The target is a CBS domain-containing protein from an unclassified Bdellovibrio, and the binder is a 78-residue minibinder.

Target sequence: MAKLARDVMSNNVITVSVGTTLADARQVMERNQIRHLPVLDTDEQIVGVLSQRDLLKNANSYHSRVEDFMSRPVVWMAHDLPLHSAIEKMLDLKISSILVGDEENQLIGIVTTDDLLRLLAQSLDKVPRKQTLSTLFDIESLDEIAYKISQTGI

Starting binder sequence: SEKDKIIKEISNEANKVIDYYMKKAEEEGNYQEYIKKALKYGMERMEELAEEAKDELDEDDVEYLRLRVPLYLVIAID

Backbone model:
């Protein structure tokens, strides 16, 4: 049962560029049902991560740019490190996402607290594991757990 | 700091509850039942201790603790 970062990460990471407004970033998060957006500079380097919490704390700044509110520096881990290392780093740094790199230091995924809660929900759920990520937050038992955790704002 | 020490102590106590139920799962099977109990009683223990320390912890500290317990359970399941 020992999992690695690559076993639990979300691939197909959706990003935004510097200059994107908080309003547009919010729409990207809502359309894609995600809560974290890595931010790329003009050289396609990841310079920060914008979270849904950043949007909620700055609701009156929706015309401002993502780079003014994103978290930095960006936190990375290797894809072949154990899942517990990701969790320990999240807890120690009080962060809700870690970027995953390959051997060539290219972005291949992101590990989020949402991903980890999804794993926990699978362990608690009697329904087959055919459910998509978006439906995990719709099931009643997961909704109760996720609601309590969402009160943290992480 | 003193706040960080209190948070660590509360986390350790909640983790003991989780460890207890996960050990029961290893001994008896019934993994889903014991994982649910681990989460439920681990969270309850954390909330009890956070309430006892409410004069030393702010709301952000308690929100952090509410995340920490289920994440530790993910480690324990793994």
């Amino acid at each position: 049962m020992a999992k690695l970062a690559r076993d639990v990460m979300s691939n197909n990471v959706i990003t935004v560029s510097v200059g994107t407004t908080l309003a547009d970033a919010r729409q990207v998060m809502e359309r894609n049902q995600i809560r974290h957006l890595p931010v790329l500079d003009t050289d396609e380097q990841i310079v920060g991560v914008l979270s849904q919490r950043d949007l909620l704390k700055n609701a009156n700044s929706y015309h401002s740019r993502v780079e003014d509110f994103m978290s930095r520096p960006v936190v990375w881990m290797a894809h072949d490190l154990p899942l517990h290392s990701a969790i320990e780093k999240m807890l120690d740094l009080k962060i809700s996402s870690i970027l995953v790199g390959d051997e060539e230091n290219q972005l291949i995924g992101i590990v989020t607290t949402d991903d980890l809660l999804r794993l926990l929900a699978q362990s608690l759920d009697k329904v087959p594991r055919k459910q998509t990520l978006s439906t995990l937050f719709d099931i009643e038992s997961l909704d109760e757990i996720a609601y309590k955790i969402s009160q943290t704002g992480i | 700091s003193e706040k960080d020490k209190i948070i660590k102590e509360i986390s350790n106590e909640a983790n003991k509850v989780i460890d207890y139920y996960m050990k029961k799962a290893e001994e008896e099977g019934n993994y889903q039942e014991y994982i649910k109990k681990a989460l439920k009683y681990g969270m309850e223990r954390m909330e009890e201790l956070a309430e006892e320390a409410k004069d030393e912890l702010d709301e952000d500290d308690v929100e952090y603790l509410r995340l920490r317990v289920p994440l530790y359970l993910v480690i324990a399941i793994d």

The structures here are computed models, and every effect on binding comes from a computed interface score rather than an experiment.

The first variant is Ala76→Leu, in the last turns of the binder's helix 3. In the parent, which is the starting design, Ala76 makes no steady contact with the target. The variant underperforms the parent in silico, so the parent stays. Leu76 finds no steady target contact either, and the contacts leave the loss unexplained.

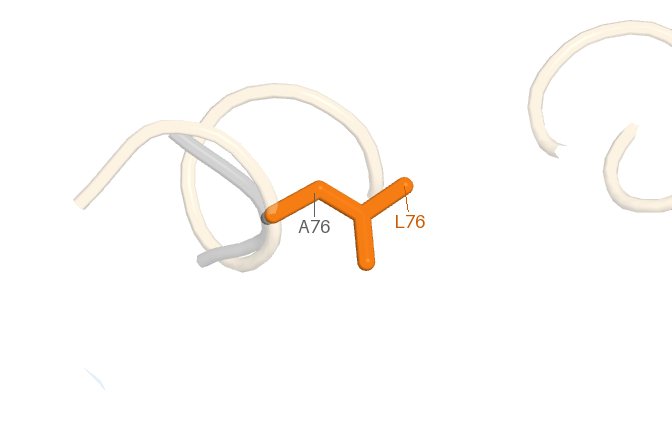
Close-up of Ala76→Leu, with the old side chain in gray and the new one in orange; target residues would be blue, but none is close enough to be drawn. In every panel, a dashed line is a polar contact in that particular model; the text follows the consensus of the predictions, so the two can differ.

Next comes Asp78→Glu, at the binder's last residue, in the loop after helix 3. Asp78 packs against target Ala2 and Lys3, and its side chain hydrogen-bonds to the backbone of Lys3. With Glu78 the variant underperforms in silico, and Asp78 is kept. The hydrogen bond to Lys3 survives, as does the packing on that residue, but the contact with Ala2 is gone. The longer side chain probably fits this spot less well, even though the charge is unchanged.

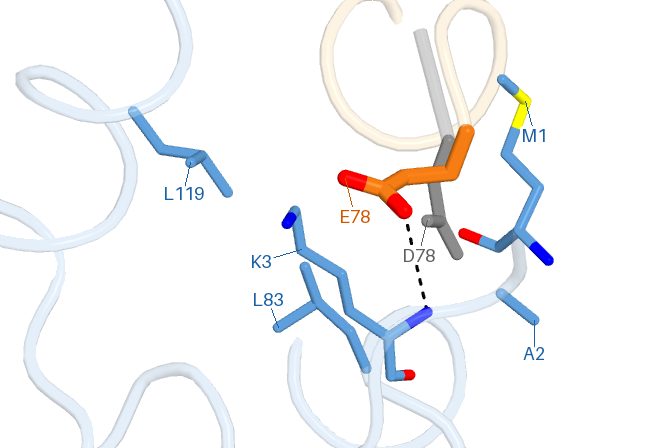
Close-up of Asp78→Glu, with target Met1, Ala2, Lys3, Leu83 and Leu119 drawn.

Ile77→Leu tests the end of helix 3, where Ile77 only grazes target Leu120 and Ser123. In silico the variant performs on a par with the parent, which is therefore not replaced. Leu77 keeps a light touch on Leu120 alone. The two side chains are equally large and equally greasy, which likely explains why so little changes.

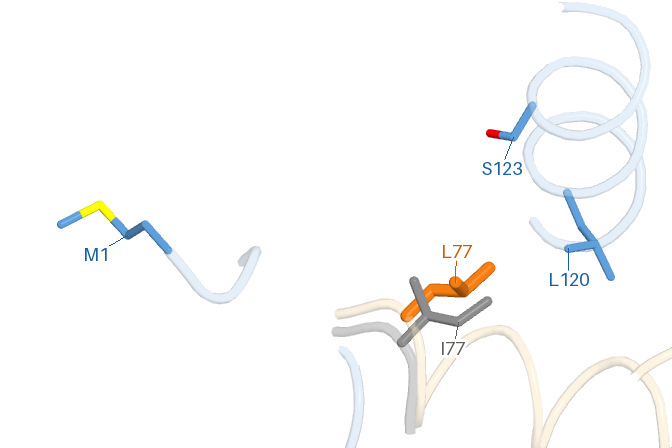
Close-up of Ile77→Leu, with target Met1, Leu120 and Ser123 drawn.

The following variant joins two replacements, Lys36→Trp + Ile77→Met. Lys36, in helix 2, has only a marginal contact with target Leu124, and Ile77 is the lightly engaged residue just described. Together they underperform in silico by a wide margin, and the parent is retained. Yet contacts are added: Trp36 packs on target Leu124, Val127, Leu133 and Leu142, Met77 packs on Leu120, and the binder's Lys40 now reaches target Phe137. The contacts therefore don't account for the drop, and nothing here separates the two replacements.

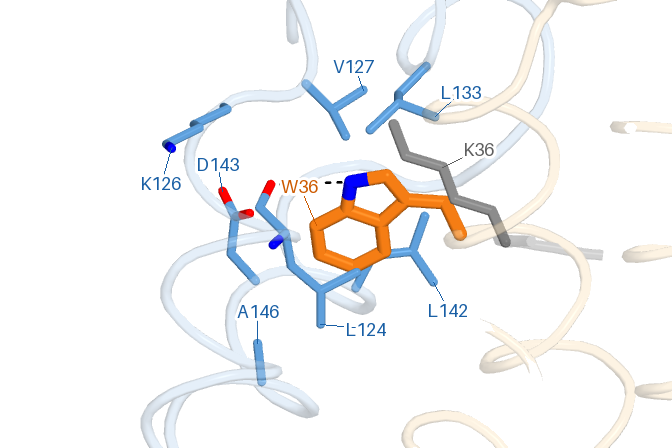
Close-up of Lys36→Trp, with target Leu124, Lys126, Val127, Leu133, Leu142, Asp143 and Ala146 drawn.

Ile35→Leu + Leu71→Gln also changes two helices at once. Ile35, in helix 2, packs on target Leu124, while Leu71, in helix 3, sits against target Leu91 and Leu116. This variant falls far short of the parent in silico and is dropped. The model no longer places the binder dependably, so there are no new contacts to read. Polar Gln71 facing two leucines is a plausible cause, but the pair was not split, so Leu35 can't be cleared.

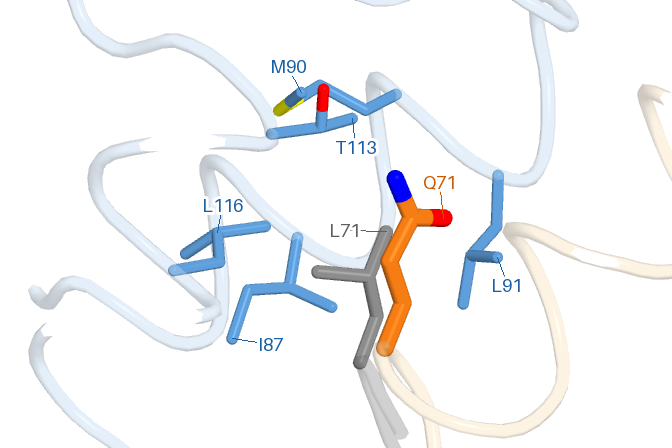
Close-up of Leu71→Gln, with target Ile87, Met90, Leu91, Thr113 and Leu116 drawn.

Arg45→Tyr lies in helix 2, at a position with no steady target contact in the parent. The variant underperforms in silico by a wide margin, leaving the parent in place. Tyr45 doesn't touch the target steadily either, but the whole predicted pose shifts. The contacts at this position don't show why.

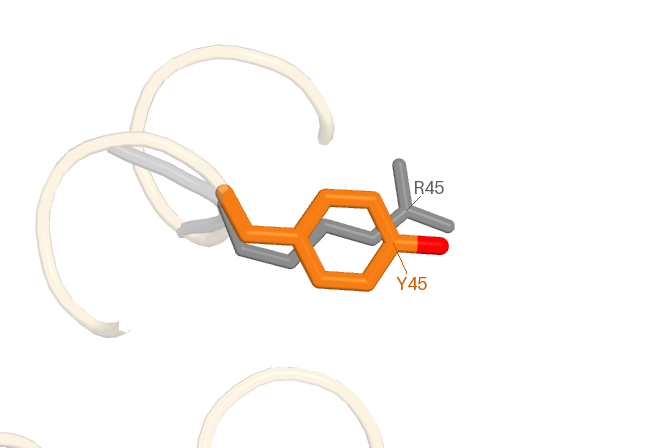
Close-up of Arg45→Tyr, with the old binder laid onto the new pose and no target residue close enough to be drawn.

Tyr64→Phe + Asp78→Val pairs a helix 3 residue with the terminal one. Tyr64 packs on target Lys94 and its side chain hydrogen-bonds to the backbone of Leu91; Asp78 makes the contacts with Ala2 and Lys3 described earlier. The variant outperforms the parent in silico and becomes the new parent, carrying both replacements. Phe64 packs on both Leu91 and Lys94, while Val78 keeps only faint contact with Lys3 and Leu119. Elsewhere, the binder's Leu39 gains target Ser141 and Arg66 gains Lys148. The ring without its hydroxyl may suit greasy Leu91 better, though this pair alone can't say which replacement helps.

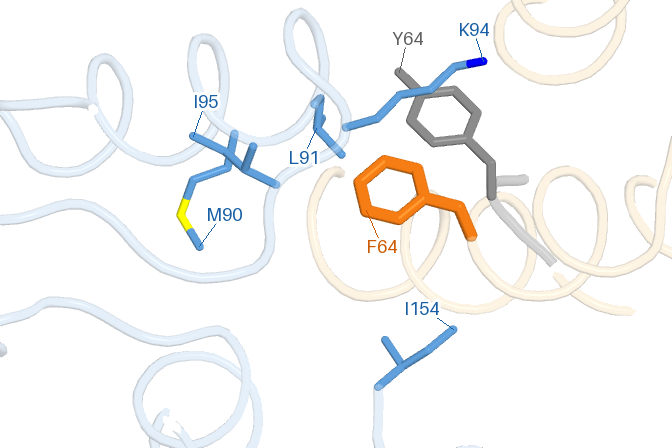
Close-up of Tyr64→Phe, with target Met90, Leu91, Lys94, Ile95 and Ile154 drawn.

On this parent, Glu63→Lys reverses a charge in helix 3, where Glu63 packs on target Thr152. In silico the variant underperforms, and Glu63 remains. Lys63 still packs on Thr152, and Val74 gains Leu120, but three contacts disappear: Leu39 with Ser141, Phe64 with Leu91, and Pro70 with Ile145. A positive charge is probably unwelcome here, with target Lys148 nearby.

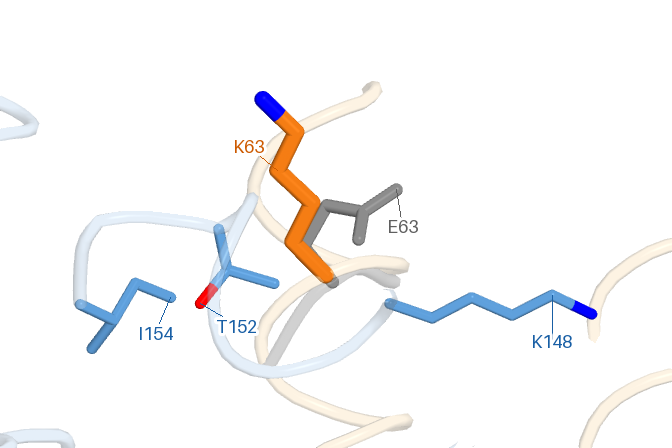
Close-up of Glu63→Lys, with target Lys148, Thr152 and Ile154 drawn.

Asp61→Trp + Arg68→Val alters two polar residues of helix 3. Asp61 forms a salt bridge with target Lys94; Arg68 packs on target Leu91 and hydrogen-bonds through its side chain to that residue's backbone. The variant underperforms by a wide margin in silico, so neither replacement is carried forward. No reliable pose is predicted. Neither Trp nor Val can supply the lost charge, which may be part of the reason, but the two effects remain entangled.

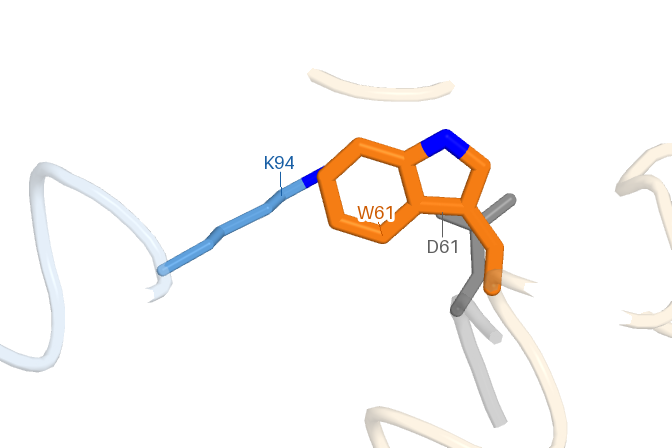
Close-up of Asp61→Trp, with the variant laid onto the earlier design's pose and target Lys94 drawn.

Leu67→Phe + Leu71→Ile reshapes two greasy positions in helix 3. Leu67 packs on target Thr113, and Leu71 on Leu91 and Leu116. Although both replacements stay hydrophobic, the variant underperforms in silico by a wide margin, and the parent stands. The pose moves: Phe67 now meets target Ile145, Lys148 and Ile154, Ile71 meets Leu117 and Ile145, and the binder's Leu39 and Glu63 lose Ser141 and Thr152. Changed side-chain shape may be what disturbs the fit, with no way to tell which replacement matters more.

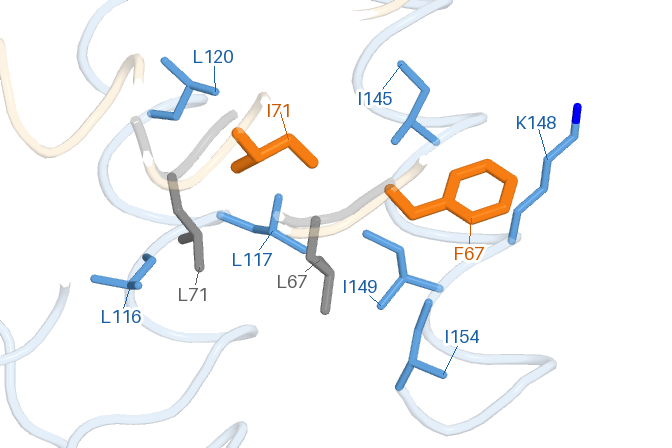
Close-up of Leu67→Phe + Leu71→Ile, with target Leu116, Leu117, Leu120, Ile145, Lys148, Ile149 and Ile154 drawn.

Arg68→Ala + Leu73→Lys returns to Arg68, with its packing and side-chain hydrogen bond at target Leu91, and adds Leu73, which packs on target Leu120. Again the variant lands far below the parent in silico and is not kept. The binder has no trustworthy placement in the model. Ala68 is too short to replace the arginine's contacts, and Lys73 would bring a charge to a greasy leucine; either could contribute.

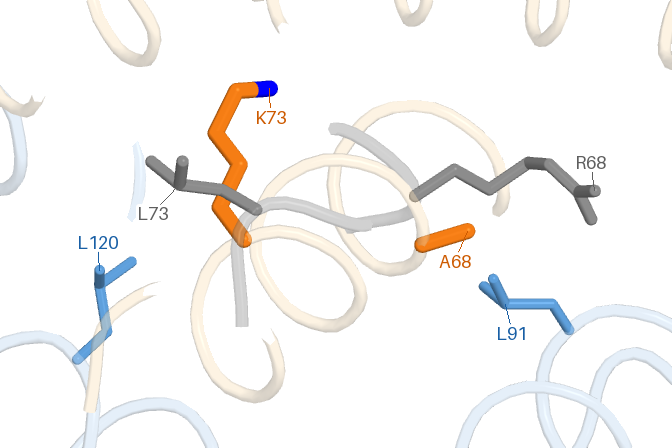
Close-up of Arg68→Ala + Leu73→Lys, with the variant laid onto the earlier design's pose and target Leu91 and Leu120 drawn.

Ala76→Leu is now tried on the current parent, where Ala76 still has no steady target contact. This time the variant roughly equals the parent in silico, so nothing is carried forward. Leu76 remains out of steady contact, while Val74 gains target Leu120. Why the same replacement costs less here than on the starting design isn't clear from the contacts.

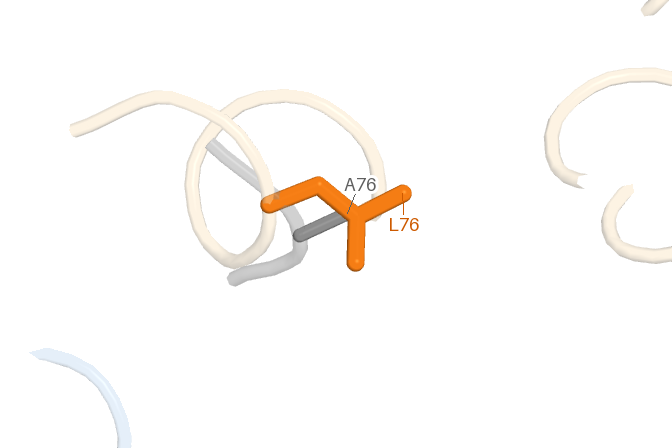
Close-up of Ala76→Leu on the newer parent, with no target residue close enough to be drawn.

Phe64→Ser isolates position 64, where Phe64 packs on target Leu91 and Lys94. The variant underperforms in silico by a wide margin, and Phe64 stays. Ser64 has no steady target contact, and the binder's Leu39 and Glu63 also lose Ser141 and Thr152. A small, polar side chain probably can't replace the broad greasy surface of the ring.

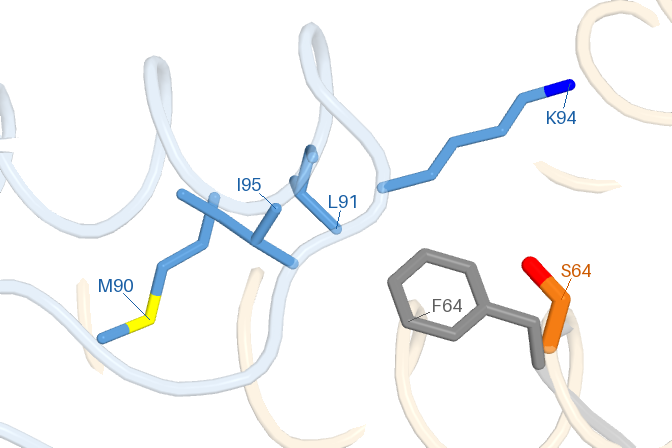
Close-up of Phe64→Ser, with target Met90, Leu91, Lys94 and Ile95 drawn.

Arg66→Met concerns a helix 3 residue that packs on target Lys148 while holding a like charge close to it. The variant outperforms the parent in silico, so Met66 joins Phe64 and Val78 in the new parent. Met66 keeps the packing on Lys148, and Phe64 gains target Ile95. Removing the repulsion between two positive charges while retaining a long side chain is the likely benefit.

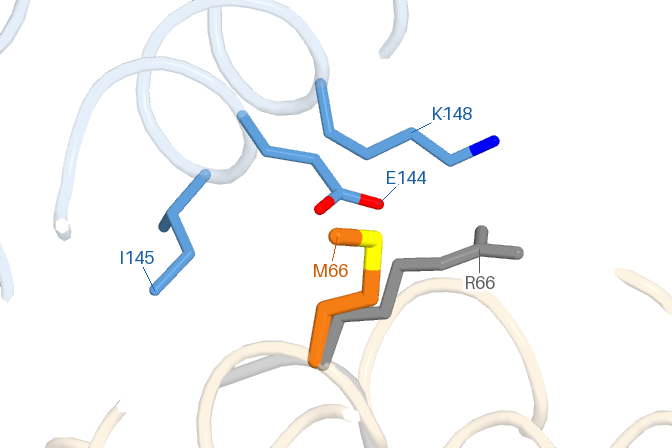
Close-up of Arg66→Met, with target Glu144, Ile145 and Lys148 drawn.

Val78→Asp puts the starting design's residue back at the terminal position, where Val78 has no steady target contact. In silico this variant outperforms its parent and takes its place. Asp78 packs on target Ala2, and its side chain again hydrogen-bonds to the backbone of Lys3. Valine's side chain can't form that bond, which probably explains the difference.

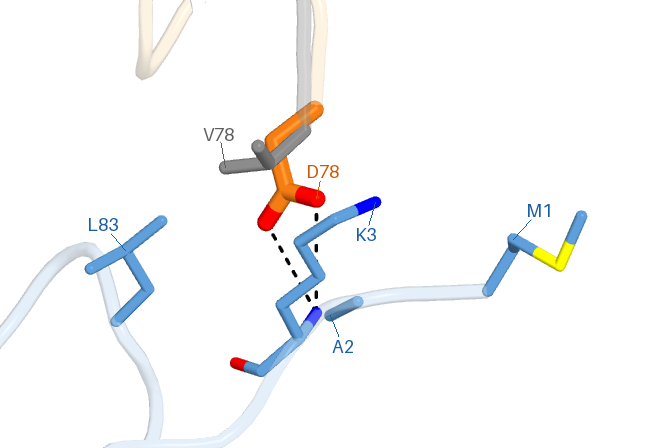
Close-up of Val78→Asp, with target Met1, Ala2, Lys3 and Leu83 drawn.

Val74→Tyr enlarges a helix 3 residue that packs on target Ile87. The variant underperforms by a wide margin in silico, and Val74 is kept. The model offers no dependable pose. Tyrosine is much bulkier than valine and carries a polar hydroxyl, so it is probably a poor fit for this greasy spot.

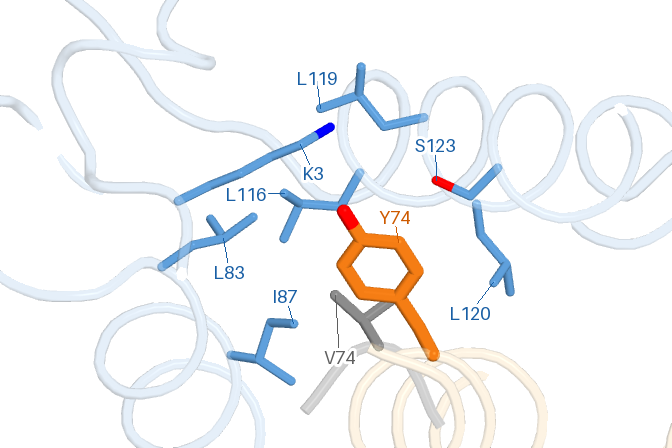
Close-up of Val74→Tyr, with target Lys3, Leu83, Ile87, Leu116, Leu119, Leu120 and Ser123 drawn.

The best design overall is thus the parent that Val78→Asp produced. It differs from the starting design only by Tyr64→Phe and Arg66→Met, and it outperforms that design by a wide margin in silico.

Final binder sequence: SEKDKIIKEISNEANKVIDYYMKKAEEEGNYQEYIKKALKYGMERMEELAEEAKDELDEDDVEFLMLRVPLYLVIAID

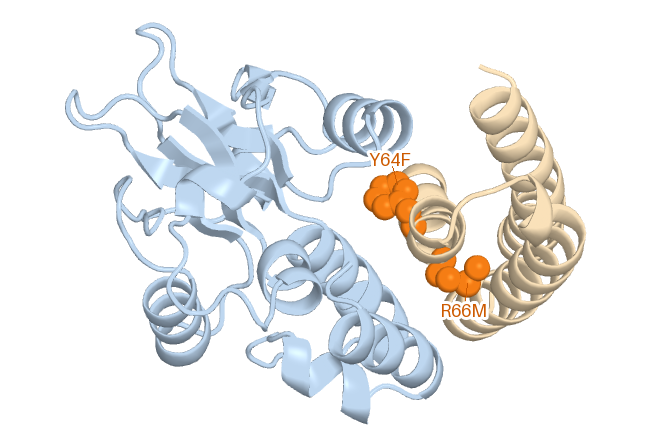
The whole final complex, with the target in pale blue, the binder in pale orange and the side chains that differ from the start as orange spheres.

For this target, the predictions favor a binder whose helix 3 carries most of the interface with a greasy face. Leu67, Pro70, Leu71, Leu73, Val74 and Ile75 cover a surface that includes target Ile87, Thr113, Leu116, Leu117 and Leu120, while Ile35 and Leu39 of helix 2 add contacts around Leu124 and Leu142. Position 64 favors an aromatic ring against Leu91, Lys94 and Ile95: phenylalanine is far ahead of serine, and probably ahead of tyrosine. Position 74 favors compact valine over tyrosine.

Charge matters around this greasy core. The target's Arg53, Lys57 and Lys94 are met by binder Asp60, Asp61 and Glu63, and lysine at 63 is predicted to be worse. Beside Lys148, position 66 favors long, uncharged methionine over arginine. At position 78, aspartate, with its hydrogen bond to the backbone of Lys3, is favored over both glutamate and valine.

The predictions advise against positive charge facing the target's lysines and against a small polar residue at 64. They also give reason for caution with polar or reshaped side chains at 67, 71 and 73, and with losing Asp61 or Arg68, though those changes were only tried in pairs. New contacts alone are no guarantee, as the variant with Trp36 shows, and a position without target contact, such as 45, can still matter to the predicted pose.